The surface of D-aminoacyl-tRNA deacylase covered in this work was largely helical, bordered by loops and strands, with charged side chains set among small nonpolar patches. The binder was an antibody Fv, numbered here sequentially along each chain. All structures and binding outcomes were computational estimates, and none was measured.

Target sequence: MRAVVQRVSCASLTVEGHSGAQIGPGLTVLLAIAPGDGSRDIDWMVRKLLGLRIFEDDSGKMNASVVDIRGALLIVSQFTLYGDTSRGNRPGFSASAPYETAHEIYNQFVDRLRSSSPLVVQTGVFGRDMQVSLTNDGPVTMILDTP

Starting Fv: VH: QVQLQESGAELVRPGASVKLSCKASGYSSDYILINWVKQRPGQGLEWIGNISFEFVAGNYNQKFKDKATLTVDKSSNTAYIQLSSPTSEDSAVYYCTRYDETNAYWGQGTTLTVSA VL: DIQLTQSPALMSASPGEKVTMTCSASSSVEEVYWYQQKPRSSPKPWIYLPWGFLSGVPARFSGSGSGTSYSLTISSMEAEDAATYYCQQRTSEEYTFGGGTKLELK

Computed backbone of the complex, before any changes:
Amino acid sequence: MRAVVQRVSCASLTVEGHSGAQIGPGLTVLLAIAPGDGSRDIDWMVRKLLGLRIFEDDSGKMNASVVDIRGALLIVSQFTLYGDTSRGNRPGFSASAPYETAHEIYNQFVDRLRSSSPLVVQTGVFGRDMQVSLTNDGPVTMILDTP
Amino acid sequence: QVQLQESGAELVRPGASVKLSCKASGYSSDYILINWVKQRPGQGLEWIGNISFEFVAGNYNQKFKDKATLTVDKSSNTAYIQLSSPTSEDSAVYYCTRYDETNAYWGQGTTLTVSA
Amino acid sequence: DIQLTQSPALMSASPGEKVTMTCSASSSVEEVYWYQQKPRSSPKPWIYLPWGFLSGVPARFSGSGSGTSYSLTISSMEAEDAATYYCQQRTSEEYTFGGGTKLELK
């Protein structure tokens, strides 16, 4: 399971031209599901996202989590995080899980994230064309891969 | 098997602080977010607030922020709701609940009666 | 915060009638969750949109909607369906309930 995590002051999402999710300060998470991802990978990623200390505390040090600042999370499915261009400019995606499997694991991830903390979690629509707008605050961007 | 066991019925005088409990069992994870819901006789459901065992943090319905205090004891897997300065308006059944993707788990409810 | 308005507050239906009740949100929600409650019982989870059916929910029940407008439908009323139905949203920080629709057997 791979995530690209951005610290944001705001983010919004439209689905095929229609208004969708909107958050203020928090995290935008682009998430890709790999073949064989399961409950262990979900638990690891949820714990990492909620505990990641990339927000500034009162002294200006990155020592606060999204929970500490009472931020929000925007979760967006992004299988192209597994894009492989090692053989040319046209990416291959064999490292990404099949659609039905990816959708199931994605839904389990979102549910686990929502049941693990009181924070607002908003999502896009899996498998749909989406436009994501965000203001990266920092900037701060992290790439997370489950072990 | 996930279970939420609430404390027994309480009868209190106005102004006497009261603390109700909800013991969670059948969990093997720190992923426990307990919600509290109030229902007065013949009335609808009101969400009071929630609290996370892992983060010891939660949200309140603004109506209840000065009435209810939610706490947890991780060592006993028990969530608590404390009601300050109870009045007859606080006489209700109080439920603890937990939600996941396909289900909602409800305690049996604790009846609180505030009488003179 | 997001307010849910259920309509009607009270309705009656004869056996075999189609029943539809609504849940309107003050701003867009991702989904609503429906509960059935009978007297002196805790609410039971009933319909989880989109497409979460709990074991034991009769096939005559269905839910639909998106955004700010949701409905619960009973295709053919049965006596056991007389109950109060609540909707809930969990999109915002406050997991608000609607005011309920009491469905009585006519």
């Amino acid at each position: 399971m791979r995530a690209v995590v951005q610290r944001v002051s705001c983010a919004s999402l439209t689905v095929e031209g229609h208004s969708g999710a909107q958050i203020g300060p928090g995290l935008t998470v682009l998430l890709a599901i790999a073949p064989g991802d399961g409950s262990r990978d979900i638990d690891w990623m949820v714990r990492k996202l909620l505990g990641l200390r990339i927000f500034e505390d009162d002294s200006g040090k990155m020592n606060a989590s999204v929970v500490d600042i009472r931020g929000a999370l925007l979760i967006v499915s992004q299988f192209t995080l597994y894009g492989d261009t090692s053989r040319g400019n046209r990416p291959g995606f064999s490292a990404s899980a099949p659609y039905e499997t990816a959708h199931e694991i994605y839904n389990q991830f979102v549910d686990r994230l929502r049941s693990s903390s009181p924070l607002v979690v908003q999502t896009g629509v899996f498998g749909r064309d989406m436009q994501v707008s965000l203001t990266n605050d920092g900037p701060v961007t992290m790439i997370l891969d489950t072990p | 098997q996930v279970q939420l066991q609430e404390s027994g019925a309480e009868l209190v005088r106005p102004g006497a602080s009261v603390k109700l409990s909800c013991k969670a069992s059948g969990y093997s994870s720190d992923y426990i977010l307990i919600n509290w819901v109030k229902q007065r006789p013949g009335q609808g459901l009101e969400w009071i607030g929630n609290i996370s065992f892992e983060f010891v943090a939660g949200n309140y319905n603004q109506k209840f922020k000065d009435k209810a205090t939610l706490t947890v004891d991780k060592s006993s897997n028990t969530a608590y709701i404390q009601l300050s300065s109870p009045t007859s308006e606080d006489s209700a059944v109080y439920y603890c609940t937990r939600y996941d993707e396909t289900n909602a788990y409800w305690g049996q409810g604790t009846t609180l009666t505030v009488s003179a | 915060d997001i307010q849910l308005t259920q309509s009607p507050a009270l309705m009656s239906a004869s056996p075999g009638e189609k029943v539809t009740m609504t849940c309107s949100a003050s701003s867009s929600v991702e989904e609503v969750y429906w509960y059935q409650q009978k007297p002196r019982s805790s609410p039971k989870p009933w319909i989880y949109l989109p497409w979460g059916f709990l074991s034991g929910v009769p096939a005559r029940f269905s839910g639909s909607g998106s955004g700010t407008s949701y409905s619960l439908t009973i295709s053919s009323m049965e006596a056991e369906d007389a109950a109060t139905y609540y909707c809930q949203q969990r999109t915002s920080e406050e997991y608000t309930f609607g005011g309920g629709t009491k469905l009585e057997l006519k």

Each trial was built on and compared with the template, the best design up to that point. The first template was the starting Fv, which could not be placed reliably on the target.

## Trial 1: heavy-chain 58

With heavy-chain Gly58Asp, predicted binding went down. The replacement put a negative charge in CDR-H2 and removed glycine's backbone freedom. Neither design docked convincingly, so no contact explained the drop, and the template stood.

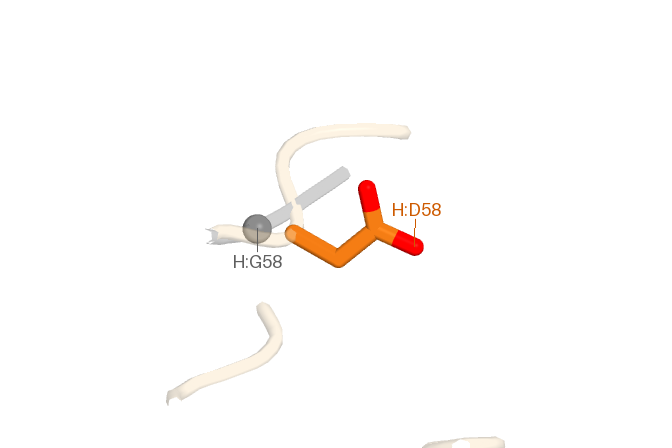
Heavy-chain Gly58Asp, with the old binder laid onto the new pose: old side chains are gray, new ones orange and target residues blue, though none is near enough to appear here. In every panel, a dashed line is a polar contact in that particular model; the discussion ignores those that don't recur across predictions.

## Trial 2: heavy-chain 57 and 58

Judged against the template, the heavy-chain Ala57Leu/Gly58Ile variant had a looser predicted hold. Two small CDR-H2 residues became bulky and hydrophobic, but the pose remained uncertain and gave no reason for the result. Neither was kept.

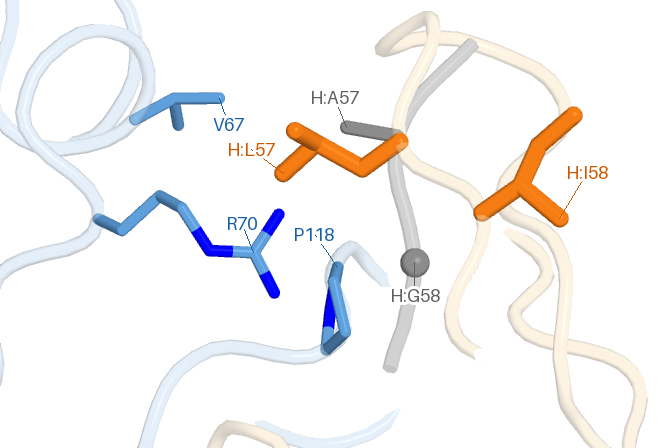
Heavy-chain Ala57Leu/Gly58Ile with target Val67, Arg70 and Pro118.

## Trial 3: heavy-chain 50 and 100

Heavy-chain Asn50Phe/Asp100Arg compromised predicted affinity. It added an aromatic ring to CDR-H2 and reversed a charge in CDR-H3. With no dependable pose, the loss could not be traced to either, and both were dropped.

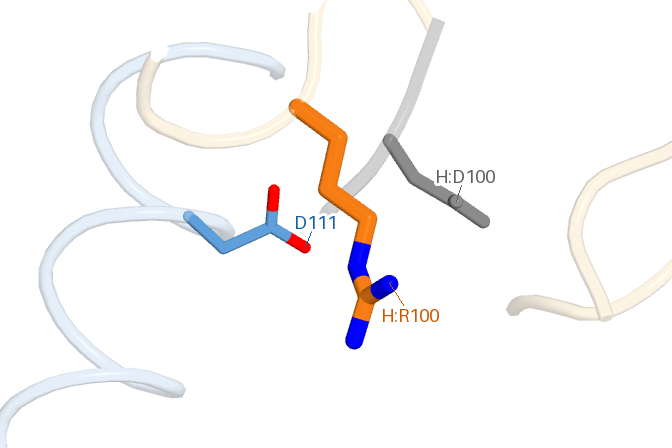
Heavy-chain Asp100Arg with target Asp111.

## Trial 4: heavy-chain 33 and 58

Following heavy-chain Leu33Pro/Gly58Thr, computed affinity decreased relative to the template. Proline in CDR-H1 and threonine in CDR-H2 would each restrict the backbone, although the placement was too uncertain to show whether that mattered. The template was unchanged.

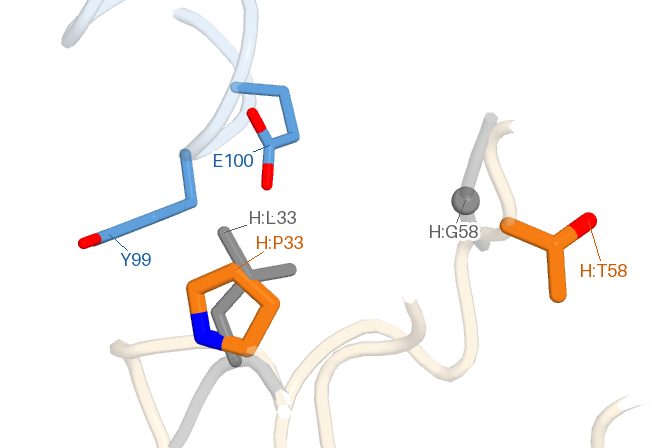
Heavy-chain Leu33Pro/Gly58Thr with target Tyr99 and Glu100, the old binder laid onto the new pose.

## Trial 5: heavy-chain 101

With heavy-chain Glu101Gln, affinity was expected to decrease. The replacement removed a CDR-H3 charge while keeping the side chain's length. No reliable contacts were available to explain the result, and glutamate stayed.

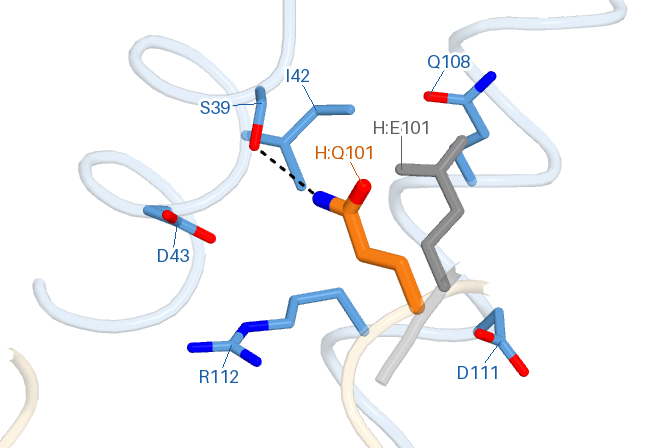
Heavy-chain Glu101Gln with target Asp43, Asp111 and Arg112, the old binder laid onto the new pose.

## Trial 6: heavy-chain 31 and 32

For heavy-chain Tyr31Ser/Ile32Asn, modelled binding went down. Two large CDR-H1 side chains became smaller and polar. The Fv still lacked a credible pose, leaving the cause unknown, and the pair was discarded.

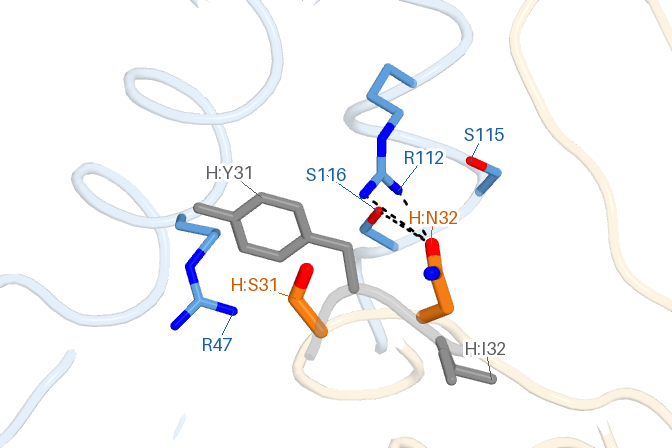
Heavy-chain Tyr31Ser/Ile32Asn with target Arg47, Arg112, Ser115 and Ser116, the old binder laid onto the new pose.

## Trial 7: heavy-chain 59 and 100

The heavy-chain Asn59Ile/Asp100Ile variant was predicted to hold the target more loosely than the template. Isoleucine displaced a polar residue in CDR-H2 and an acidic one in CDR-H3. Again no trustworthy interface emerged to account for the change, and the starting Fv remained the template.

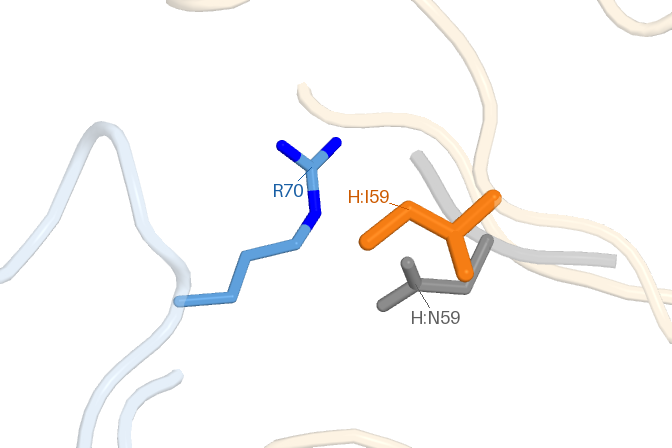
Heavy-chain Asn59Ile with target Arg70, the old binder laid onto the new pose.

## Trial 8: heavy-chain 55 and 100

Heavy-chain Phe55Leu/Asp100Tyr greatly improved predicted affinity. The Fv now took up a defined pose, with Leu55 in CDR-H2 resting against target Val67 and Ser117, and Tyr100 in CDR-H3 lying against target Arg112.

Leucine plausibly suited the small nonpolar patch at Val67, while a tyrosine ring offered a broad face to the long arginine side chain. Removing the Asp100 charge was probably not the whole explanation, since the arginine and isoleucine variants had also done that, albeit with other partners. The two replacements could not be credited separately, and both entered the template.

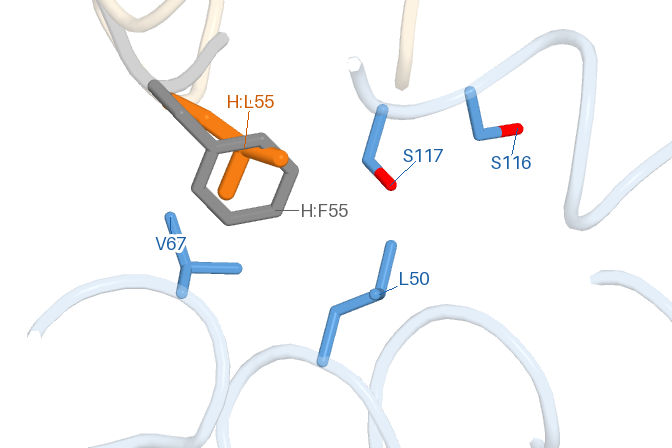
Heavy-chain Phe55Leu with target Leu50, Val67, Ser116 and Ser117.

## Trial 9: light-chain 30

After light-chain Glu30Tyr, predicted affinity decreased against the new template. In CDR-L1, Glu30 had formed a salt bridge with target Arg114, lain against Gln122 and Thr123, and hydrogen-bonded to the backbone and side chain of Thr123. Tyrosine merely leaned on Arg114, and light-chain Trp51 also lost contact with target His103.

The carboxylate apparently linked the target's helix and neighboring strand in a way the neutral ring could not. Glu30 was retained.

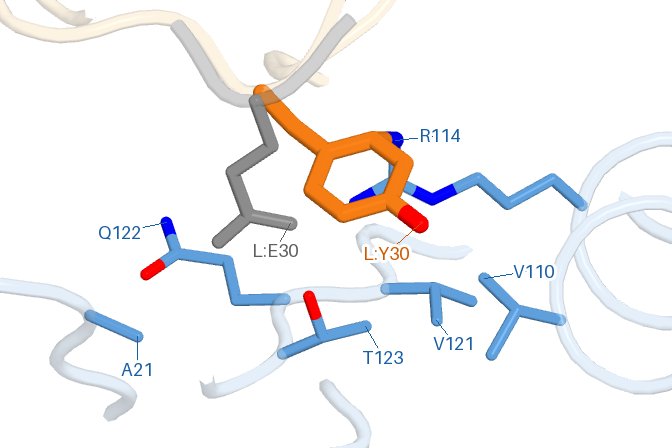
Light-chain Glu30Tyr with target Arg114, Gln122 and Thr123.

## Trial 10: light-chain 90 and 92

With light-chain Arg90His/Ser92Ile, affinity was expected to fall sharply. Arg90 in CDR-L3 had made a salt bridge to target Asp111 and a hydrogen bond to Ser115, whereas Ser92 had no consistent partner. The variant no longer docked reliably.

Histidine, shorter and mostly uncharged, was a likely poor substitute opposite Asp111, though the bulk of isoleucine could also have interfered. Both replacements were rejected.

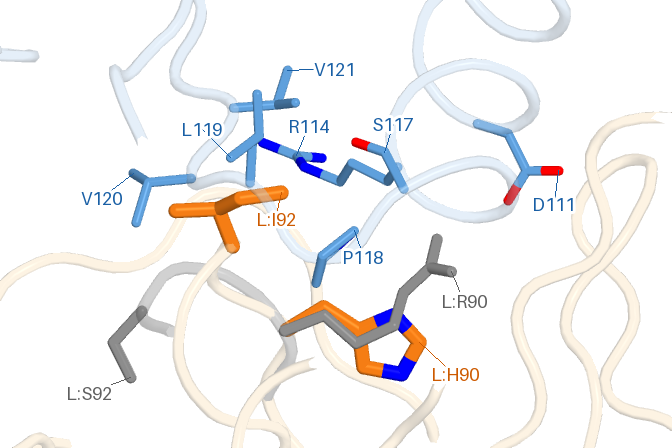
Light-chain Arg90His/Ser92Ile with target Asp111, Arg114 and Ser117 to Val121, the variant laid onto the earlier pose.

## Trial 11: heavy-chain 29

With heavy-chain Ser29Phe, predicted binding went up by a large margin. Serine at this CDR-H1 position had made no lasting contact. Phenylalanine settled against target Asp43, Val46, Arg47 and Arg112, bridging two helices.

The ring probably covered previously unused nonpolar surface, formed by the valine and the hydrocarbon portions of its charged neighbors. Light-chain Trp51 lost its contact with target His103 here too, which suggested that this contact was dispensable. Phe29 joined the template.

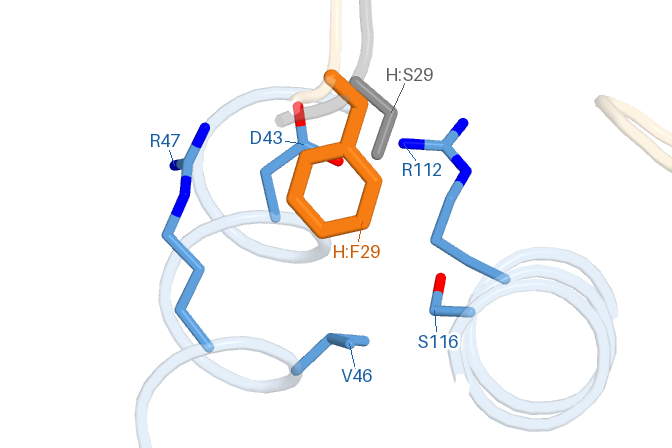
Heavy-chain Ser29Phe with target Asp43, Val46, Arg47, Arg112 and Ser116.

## Trial 12: heavy-chain 101

Judged against the template, the heavy-chain Glu101Asp variant's modelled hold was far looser. Aspartate preserved this CDR-H3 residue's salt bridge with target Arg112, but the pose shifted. Heavy-chain Gly58 lost its backbone hydrogen bond to target Arg70, heavy-chain Thr102 no longer rested on Asp111, and light-chain Arg90 came away from Arg114.

One reading was that the shorter acid could reach Arg112 only by moving the Fv, at the expense of contacts elsewhere. Together with the less certain glutamine result, this suggested that both length and charge mattered. Glu101 stayed.

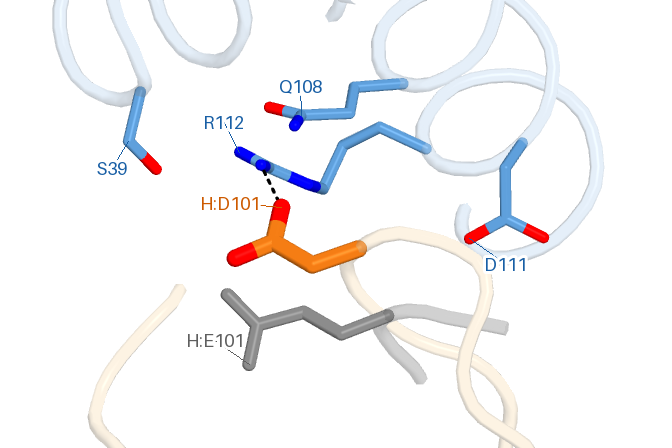
Heavy-chain Glu101Asp with target Ser39, Gln108, Asp111 and Arg112.

## Trial 13: heavy-chain 33 and 99

Heavy-chain Leu33Phe/Tyr99Leu severely compromised predicted affinity. Leu33 in CDR-H1 had nestled against target Ser115, Ser117 and Pro118, where a helix ran into a loop, while Tyr99 in CDR-H3 had only grazed Ser115. The variant had no dependable pose.

Phenylalanine may have fitted that site poorly, or the tyrosine may have been supporting the binder's own loops. The trial could not distinguish these possibilities, and the template stood.

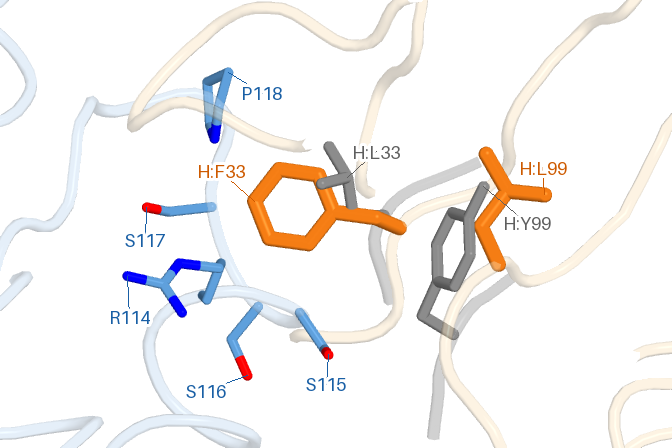
Heavy-chain Leu33Phe/Tyr99Leu with target Arg114 to Pro118, the variant laid onto the earlier pose.

## Trial 14: heavy-chain 33 and light-chain 95

Following heavy-chain Leu33Lys and light-chain Tyr95Phe, computed affinity decreased steeply. Lysine brought a charge to the spot where leucine had met target Ser115, Ser117 and Pro118. Phenylalanine removed the hydroxyl from a CDR-L3 residue that had only brushed target Arg114 and Ser117. The defined pose disappeared, and neither replacement was kept.

Proline, phenylalanine and lysine at heavy-chain 33 had all appeared in poorer variants, consistent with a preference for leucine's shape and nonpolar character. Each had come with a second replacement, however, so this remained an inference.

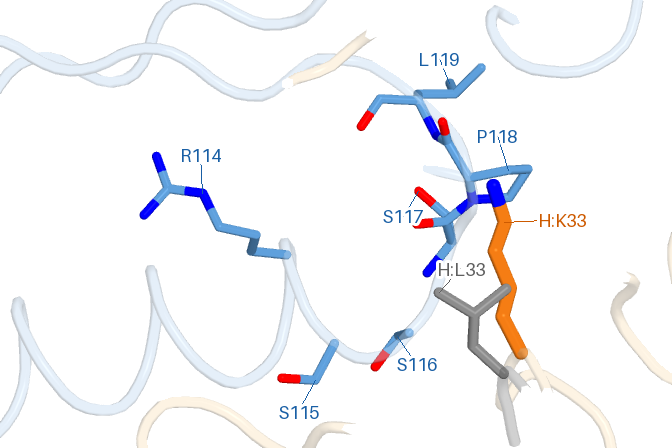
Heavy-chain Leu33Lys with target Arg114 to Leu119, the variant laid onto the earlier pose.

## Trial 15: heavy-chain 55 and 58

With heavy-chain Leu55Val/Gly58Ser, affinity was expected to decrease greatly. Valine still met target Val67 but no longer reached Ser117. Serine kept the backbone hydrogen bond to target Arg70, while neighboring heavy-chain Asn59 lost its hydrogen bond to the backbone of target Pro118.

CDR-H2 thus seemed to have loosened from the target's loop, through the shorter side chain at 55, reduced flexibility at 58, or both. Every variant that replaced Gly58 had fared worse, though the earlier ones lacked reliable poses. Leu55 and Gly58 remained.

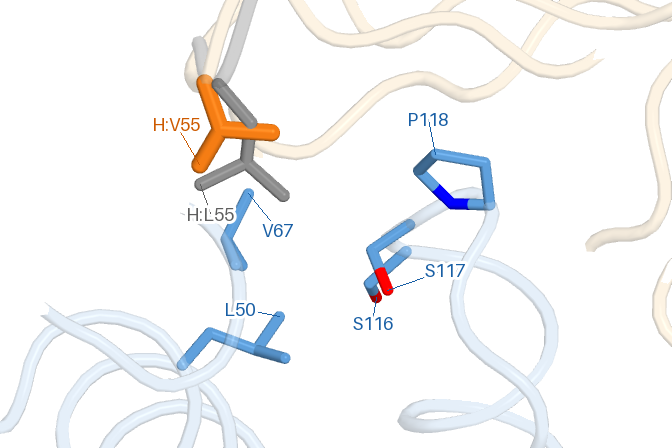
Heavy-chain Leu55Val with target Leu50, Val67, Ser116, Ser117 and Pro118.

## Trial 16: heavy-chain 31 and light-chain 51

For heavy-chain Tyr31Leu with light-chain Trp51Tyr, predicted binding went up. In CDR-H1, leucine kept the tyrosine's contacts with target Arg47 and Ser116 but gave up Leu50. In CDR-L2, tyrosine stayed against target Asn107 but lost tryptophan's contact with Val110.

Both side chains became smaller and touched less of the target, so the contacts did not explain the gain. Relief of crowding was possible, but neither replacement was tested alone. Both were carried into the template.

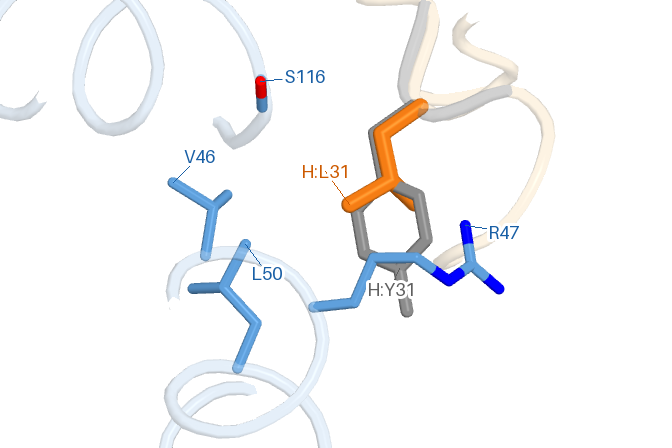
Heavy-chain Tyr31Leu with target Val46, Arg47, Leu50 and Ser116.

## Trial 17: heavy-chain 29 and 52

Against the template, the heavy-chain Phe29Leu/Ser52Tyr variant had a looser predicted hold. Phe29 had lain against target Asp43, Val46 and Arg112, but leucine found no stable contact. In CDR-H2, Tyr52 reached target Leu50 and Pro118, where serine had only skimmed Ser116.

The surroundings also rearranged. Heavy-chain Leu31 left target Ser116 for Asp43 and Val46, and heavy-chain Asp30 came close to the like-charged Asp43. Heavy-chain Leu55 lost target Ser117, and light-chain Glu30 no longer rested on Thr123. The new tyrosine contacts apparently did not offset these changes, though either replacement could have caused them. The pair was not kept.

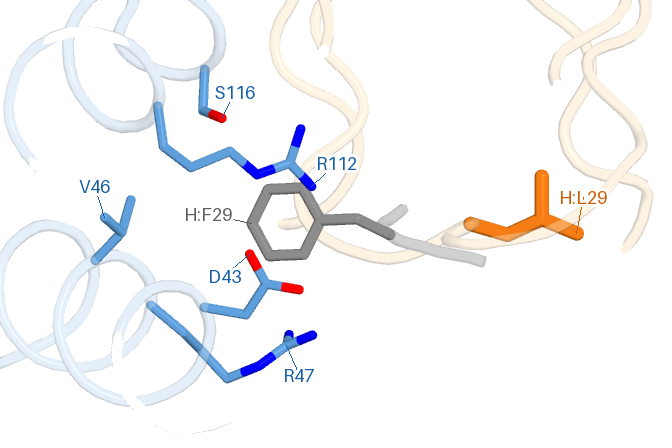
Heavy-chain Phe29Leu with target Asp43, Val46, Arg47, Arg112 and Ser116.

## The resulting design

The best design overall came from trial 16, combining heavy-chain Ser29Phe/Tyr31Leu/Phe55Leu/Asp100Tyr with light-chain Trp51Tyr. It had a confidently modelled interface and was predicted to bind far better than the starting Fv.

Final Fv: VH: QVQLQESGAELVRPGASVKLSCKASGYSFDLILINWVKQRPGQGLEWIGNISFELVAGNYNQKFKDKATLTVDKSSNTAYIQLSSPTSEDSAVYYCTRYYETNAYWGQGTTLTVSA VL: DIQLTQSPALMSASPGEKVTMTCSASSSVEEVYWYQQKPRSSPKPWIYLPYGFLSGVPARFSGSGSGTSYSLTISSMEAEDAATYYCQQRTSEEYTFGGGTKLELK

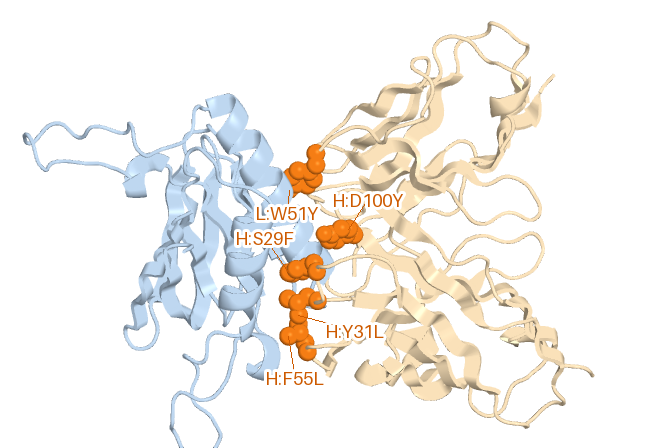
The final complex, with the target in pale blue, the binder in pale orange and side chains that differ from the start as orange spheres.

## What the predictions favored

The predictions favored acidic side chains facing the target's arginines. Heavy-chain Asp30 and Glu54 paired with Arg47, heavy-chain Glu101 with Arg112, light-chain Glu30 and Glu31 with Arg114, and light-chain Glu93 with Arg70. Of these, only heavy-chain 101 and light-chain 30 were tested, and both preferred glutamate. Target Asp111 was met by light-chain Arg90, with hydrogen bonds from light-chain Tyr48 and the backbone of heavy-chain Thr102.

Among these charges, the favored side chains were closely fitted rings and leucines. Phenylalanine at heavy-chain 29, against target Asp43, Val46 and Arg112, had the clearest support. Evidence from paired replacements favored heavy-chain Tyr100 against Arg112, Leu55 against Val67 and Ser117, Leu33 against Ser115, Ser117 and Pro118, and Leu31 against Arg47 and Ser116, along with light-chain Tyr51 against Asn107. Heavy-chain Gly58 and Asn59 hydrogen-bonded to target Arg70 and appeared best left alone.

The predictions argued against shortening or neutralizing the tested salt-bridge partners, shrinking heavy-chain Phe29 or Leu55, and putting a ring or a charge at heavy-chain 33. They also cautioned against judging a replacement by its own contacts, since a preserved salt bridge or a newly engaged ring could coincide with losses across the rest of the interface.